# An antibody Fv against Q10081: the interface, swap by swap

An arginine on one of the target's helices stands out in this site, with tyrosines and aspartates of the starting antibody gathered around it. The target is the protein with UniProt accession Q10081. All structures and binding outcomes here come from computation, not measurement.

Target sequence: MSNLEFVYKYFNSLDVKELYDIYLLRTNVFVVEQKCAYPEVDEIDLKCGHLMLRNANGKLVAYARLIPEQQQTVRIGRVVVDPDERKNGYGRKLMLQALETSKQEFSSSKTFVLSSQEYAQPLYRSVGFKKCSDAYLEDGIPHVEMRLEL

Starting Fv: VH: QVQLVQSGAEVKKPGSSVKVSCKASGYTFTDYYMHWVRQAPGQGLEWIGAIDPSDSYTDYNQKFKGRATITADKSTSTAYMELSSLRSEDTAVYYCAREWEDQYMVPFDYWGQGTLVTVSS VL: QIQLTQSPSSLSASVGDRVTITCSASQSISYMYWYQQKPGKAPKAWIYGASSLESGVPSRFSGSGSGTDYTLTISSLQPEDFATYYCQQYSSYPLTFGGGTKVEIK

Predicted structure:
């Protein structure tokens, strides 16, 4: 339980097993669980960093992608925790590490952004994000933009 | 162990205000949202609003905006909901309920025992 | 705001029956949450996320659905399942609940 390991790699450094694990977790939650008929795998994956949280058994329990954007901004997306690993605080641990890793890997970064459904707002607030937009639809589902400034 | 203990039942006149308290114990108060939900006799559940106790950020159901005030006192681990300009239709059991700030959690995992507020002329 | 319509509003069934409760949302949502409430008690979290059972919930309960249409199913009704069940959405504020389904044992 306390033997958690964070692994961060840019796309071209992922091995095939890591890529498999990432897409299995993402598709199981975003496509299968949420029933979102939406292209889950996109070209952004080719151009971003991938943050993995593994437990002591090597299972991928949480994931996020870190997308450098213009104006010293990093977008955090595809934030996900394995359904069987929820209620362990891994969402917050992942987000704290995402911020720390972004500072190391994108040293000029000053702004962090993400798109959130309302149920996830408390998680993102717990690590310093604040709502910065009214609700908008993303594939028919309400979202809000959230931002953290260094 | 997590406990949410609410203040006692109240009888109020129309036009007055009520302030219900919810004292939390057994967890870190500022790591969890606190929600307020009411249930009129024989009716369903209605969300009033929520507070993030860490910075007092609030969200309200628009139906209650202007009448409901949700606050939190970090030093006593106590949340409050005040409802003003009471009407007979505000007669209900008022619940506090907490939400862990982790993704994919049930938003209301622990509930207070409820506080009956009766508004009668 | 997202309106949730539960059906039926009440039902009576025998011990051992399969019971299905439906909840329809006025627009698409990602997750449906379910609560059980017994008379005189606060609601209890029952099902969260898409289909995850809360700790202590018997395996005869299940949740399913997507988009606008969700169900709670009791595969073999037991006397302790007498309660009112509420669905709840958290995709958009204000948070809203279904009107409830009262389950009575014959």

HC and LC mark the binder's heavy and light chains, and residues without a chain label belong to the target. Numbering is sequential along each chain, not by an antibody scheme.

The arginine is Arg125, and together with Lys130 and Lys131 it faces the acidic HC CDR2. HC CDR3 spans Arg86, Lys87 and the helix around Pro122, while the LC covers Glu33 to Lys35 and Gln117 to Tyr119.

## The Arg125 helix and its surroundings

Should HC p.Ala50Glu, HC p.Asp102Glu, HC p.Gln103Leu and LC p.Ser91Thr be made in the starting design, recognition of the target is predicted to improve. HC Glu50 forms a salt bridge to Arg125, where alanine had no lasting contact, while HC Asp52 shifts from Arg125 to Lys130. The other positions only grazed the target before. Now the longer HC Glu102 lies against Lys87 and hydrogen-bonds to the Gly89 backbone, HC Leu103 finds nonpolar partners in Ala120 and Leu123, and LC Thr91 rests on Pro142. Any of these swaps could contribute, and all carry forward as the running best.

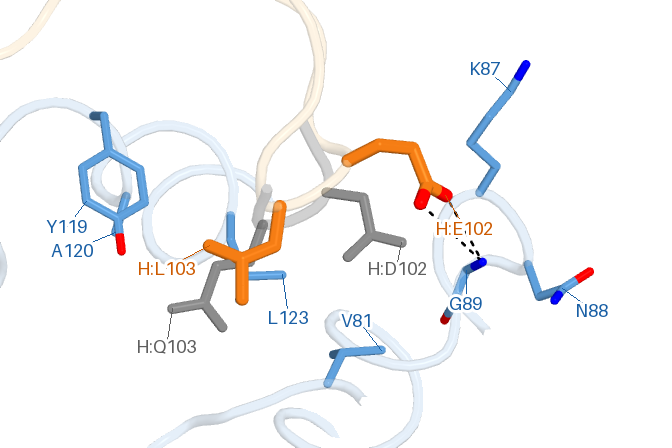
HC p.Gln103Leu and HC p.Asp102Glu near Lys87, Gly89, Ala120 and Leu123, with old side chains gray, new ones orange and target residues blue. In every panel, a dashed line is a polar contact in that particular model; the discussion ignores those that don't recur across predictions.

What happens to predicted binding with HC p.Tyr33Trp and HC p.Val106Thr is that it stays about level. In HC CDR1, tyrosine lay against Arg125, and the broader tryptophan covers Pro122 too. HC position 106, in CDR3, has no lasting contact either way. Neither swap is kept.

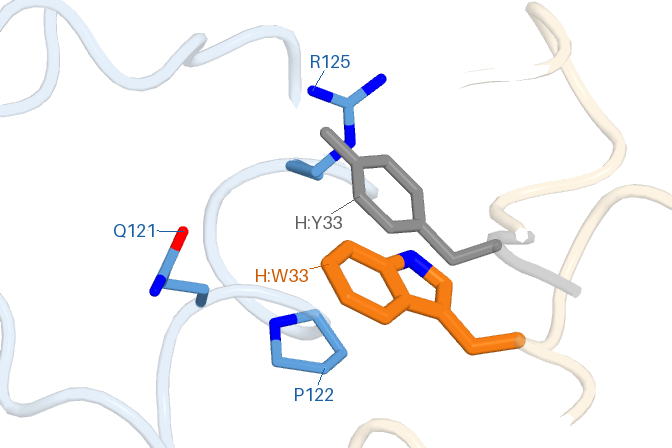
HC p.Tyr33Trp beside Gln121, Pro122 and Arg125.

Following LC p.Ser51Asp, the modelled complex shows impaired binding. Neither side chain at this CDR2 position engages the target, so direct contacts do not explain the decline, although distant HC contacts with Arg125 and Lys130 rearrange. Serine stays.

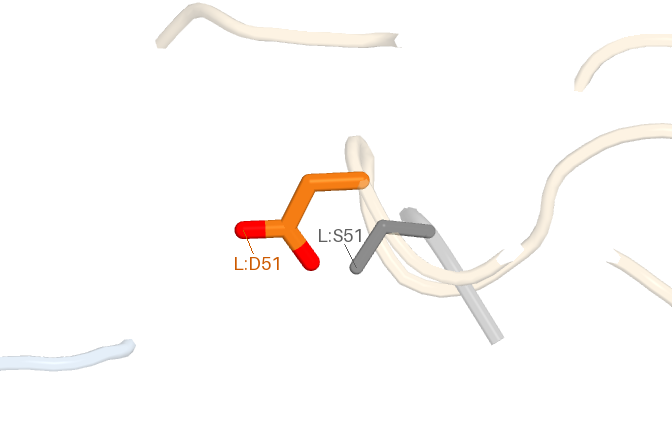
LC p.Ser51Asp, with no target residue close enough to draw.

Should HC p.Glu101Tyr and HC p.Val106Thr be made, recognition is expected to continue much as before. HC Glu101, in CDR3, touches only Ser126. Tyrosine also spreads over Arg92, Pro122 and Leu123, with a main-chain hydrogen bond to Leu123, while HC Thr106 remains unengaged. The wider footprint brings no net benefit, and the mutant is set aside.

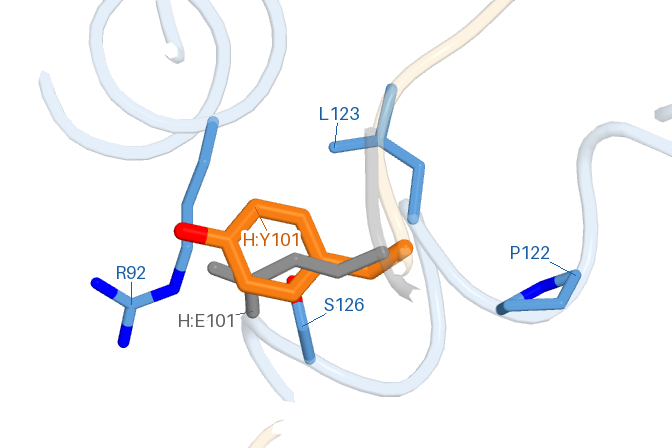
HC p.Glu101Tyr among Arg92, Pro122, Leu123 and Ser126.

## The Gln34 edge and the Pro122 face

With HC p.Glu101Tyr, HC p.Val106Thr and LC p.Ser30Thr, computed binding stays put. The tyrosine covers the same patch, and HC Thr106 again finds no partner. In LC CDR1, threonine retains serine's hydrogen bond to Gln117 but leans on Gln34 instead of Tyr119. The running best stands.

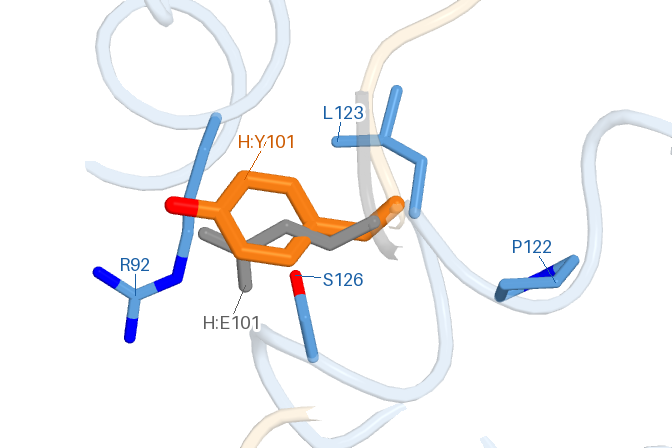
HC p.Glu101Tyr facing Arg92, Pro122, Leu123 and Ser126.

Following HC p.Tyr33Trp and LC p.Ser28His, the complex shows improved predicted binding. LC Ser28, in CDR1, had no stable partner, whereas histidine hydrogen-bonds to the Gln34 backbone and lies against Lys35 and Ile141. HC Trp33 again adds Pro122 to the Arg125 contact. Since tryptophan appeared earlier in a neutral mutant, the histidine's reach is a plausible explanation, but neither swap is tested alone. Both join the running best.

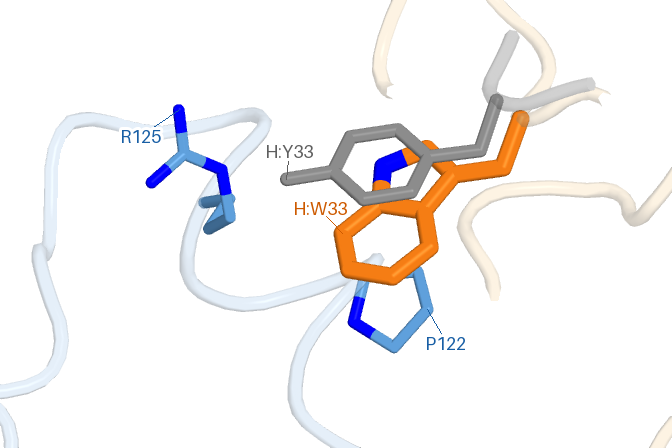
HC p.Tyr33Trp by Pro122 and Arg125, with the old binder laid onto the new pose.

## The Lys87 loop and the flanking CDRs

Should HC p.Glu101Tyr, HC p.Met105Asp and LC p.Ser30Thr be made, modelled recognition will remain about the same. In HC CDR3, aspartate gives up methionine's contact with Arg86 and adds a salt bridge to Lys87. The tyrosine extends to Arg92 and Leu123, and the threonine to Gln34. Meanwhile HC Trp100 leaves Lys87 and HC Glu102 leaves Gly91, so gains and losses may cancel. Nothing carries forward.

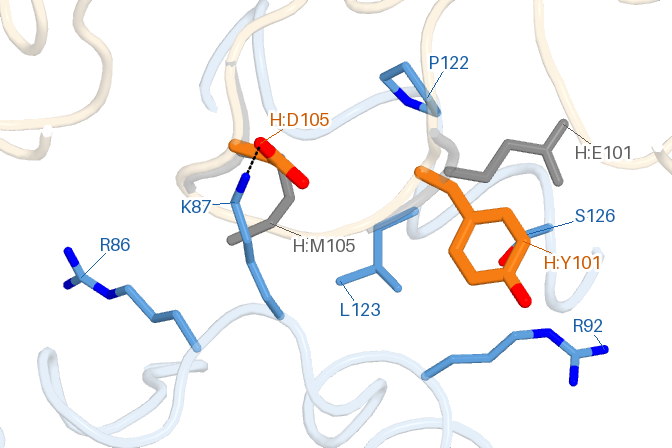
HC p.Glu101Tyr and HC p.Met105Asp with Arg86, Lys87, Arg92 and Pro122.

What happens to expected binding with HC p.Asp31Ser and HC p.Glu101Tyr is that it holds steady. HC position 31, in CDR1, makes no persistent contact before or after. The tyrosine again adds Arg92 and Leu123, while its neighbours HC Trp100 and HC Glu102 lose contacts. The running best is unchanged.

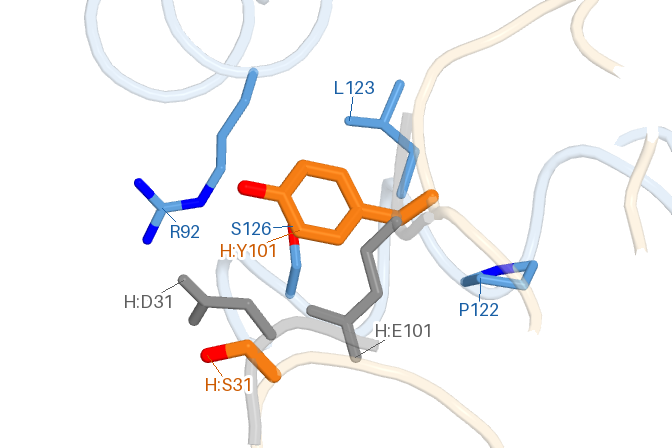
HC p.Glu101Tyr and HC p.Asp31Ser, drawn with Arg92, Pro122, Leu123 and Ser126.

Following HC p.Glu102Gln and LC p.Ala50Asn, the complex is predicted to bind less well. In the running best, HC Glu102 hydrogen-bonds to the backbone of Gly91 and Arg92, whereas glutamine bonds to that of Gly89. In LC CDR2, alanine sits against Glu33, which asparagine only brushes. A carboxylate may suit this stretch of backbone better than an amide, but either swap could be responsible. Both are dropped.

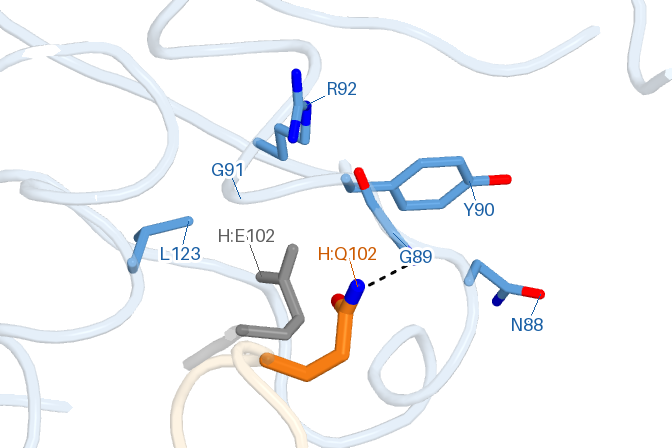
HC p.Glu102Gln near Gly89, Gly91 and Arg92.

Should LC p.Ser30Thr be made alone, recognition is predicted to continue essentially unaltered. Both side chains carry a hydroxyl and hydrogen-bond to Gln117, and threonine's added contact with Gln34 appears to count for little. Serine is retained.

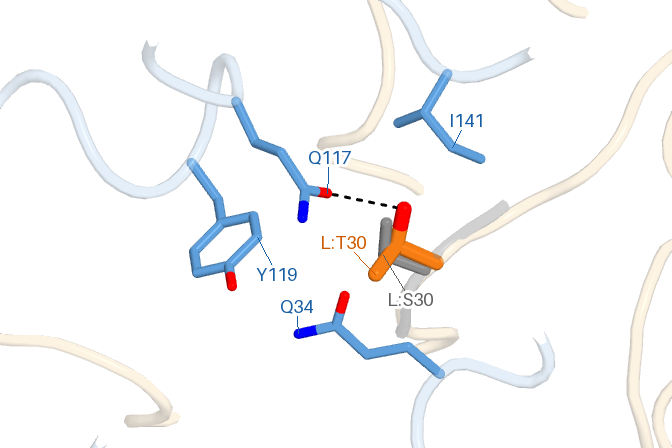
LC p.Ser30Thr among Gln34, Gln117, Tyr119 and Ile141.

What happens to computed binding with HC p.Met105Asp alone is that it goes up slightly. Methionine lay along Arg86 and Lys87, while aspartate touches just Lys87 and pairs with its charge. That pairing probably outweighs the lost contact by a little, though salt bridges from HC CDR2 also rearrange. This mutant becomes the running best.

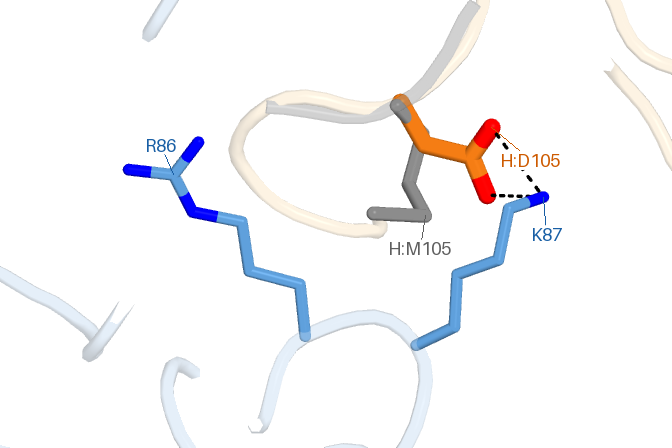
HC p.Met105Asp beside Arg86 and Lys87.

## The surface around Ser126

Following HC p.Glu101Tyr and HC p.Val106Thr, the modelled complex shows impaired binding. Tyrosine again reaches beyond Ser126 to Arg92, Pro122 and Leu123, and HC Thr106 stays unengaged. Elsewhere, salt bridges to Arg125, Lys130 and Lys131 are lost, which may contribute. The same pair was neutral on an earlier running best, so its effect seems to depend on the rest of the binder. It is not kept.

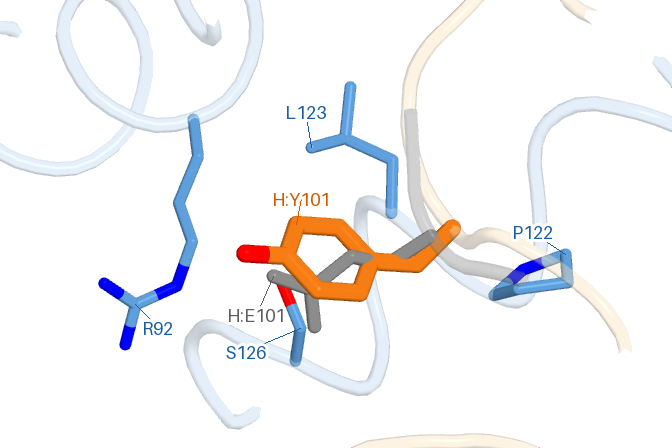
HC p.Glu101Tyr against Arg92, Pro122, Leu123 and Ser126.

Should HC p.Glu101Thr be made, recognition is expected to stay about as it is. The small, uncharged threonine touches Pro122 in place of Ser126, suggesting that glutamate's charge is dispensable here. The running best keeps its glutamate.

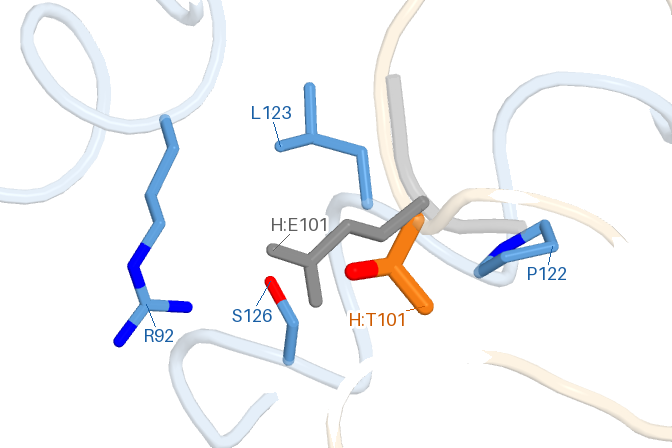
HC p.Glu101Thr near Arg92, Pro122, Leu123 and Ser126.

With HC p.Glu101Tyr and LC p.His28Tyr, predicted binding goes down. HC Tyr101 exchanges Ser126 for Arg92, Pro122 and Leu123. LC Tyr28 preserves the hydrogen bond to the Gln34 backbone but moves from Lys35 to Ile141. Salt bridges from HC CDR2 are lost again, a possible cause that cannot be assigned to either swap. Neither is adopted.

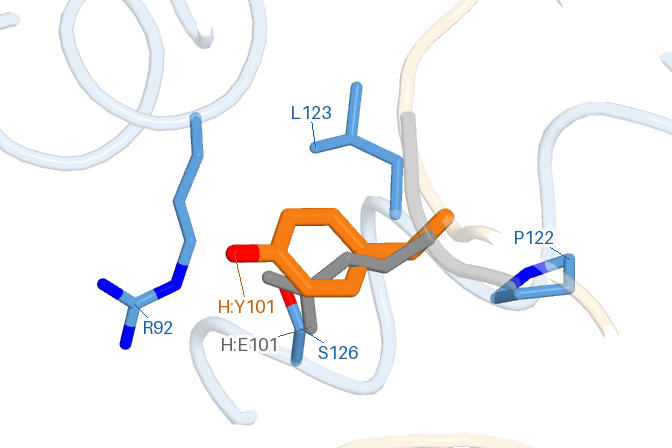
HC p.Glu101Tyr alongside Arg92, Pro122, Leu123 and Ser126.

## The whole interface

The overall best carries p.Tyr33Trp, p.Ala50Glu, p.Asp102Glu, p.Gln103Leu and p.Met105Asp in the HC, with p.Ser28His and p.Ser91Thr in the LC. It is predicted to bind far better than the start, and its interface is modelled with confidence.

Final Fv: VH: QVQLVQSGAEVKKPGSSVKVSCKASGYTFTDYWMHWVRQAPGQGLEWIGEIDPSDSYTDYNQKFKGRATITADKSTSTAYMELSSLRSEDTAVYYCAREWEELYDVPFDYWGQGTLVTVSS VL: QIQLTQSPSSLSASVGDRVTITCSASQHISYMYWYQQKPGKAPKAWIYGASSLESGVPSRFSGSGSGTDYTLTISSLQPEDFATYYCQQYTSYPLTFGGGTKVEIK

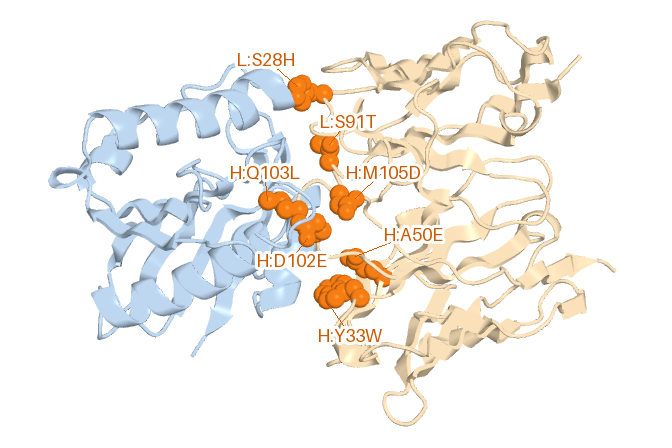
The final complex, with the target pale blue, the binder pale orange and side chains that differ from the start as orange spheres.

The predictions favor acids opposite the target's basic residues: HC Glu50 and HC Glu99 at Arg125, HC Asp52 and HC Asp55 at Lys130, HC Asp59 at Lys131, and HC Asp105 and LC Glu54 at Lys87. Aromatics fill the middle, with HC Tyr104, LC Tyr31 and LC Tyr90 around Tyr119, and a small hydroxyl side chain at LC 30 meets Gln117.

The favored design also has tryptophan at HC 33 against Arg125, a long acid at HC 102 for the backbone near Gly89, a nonpolar HC 103 for Ala120 and Leu123, histidine at LC 28 for Gln34 and Lys35, and threonine at LC 91 for Pro142. Each of these is supported only in combination.

The predictions argue against aspartate at LC 51 and against pairing HC Gln102 with LC Asn50. They also give no reason to put tyrosine at HC 101: it touches more of the target, yet no mutant carrying it is predicted to bind better.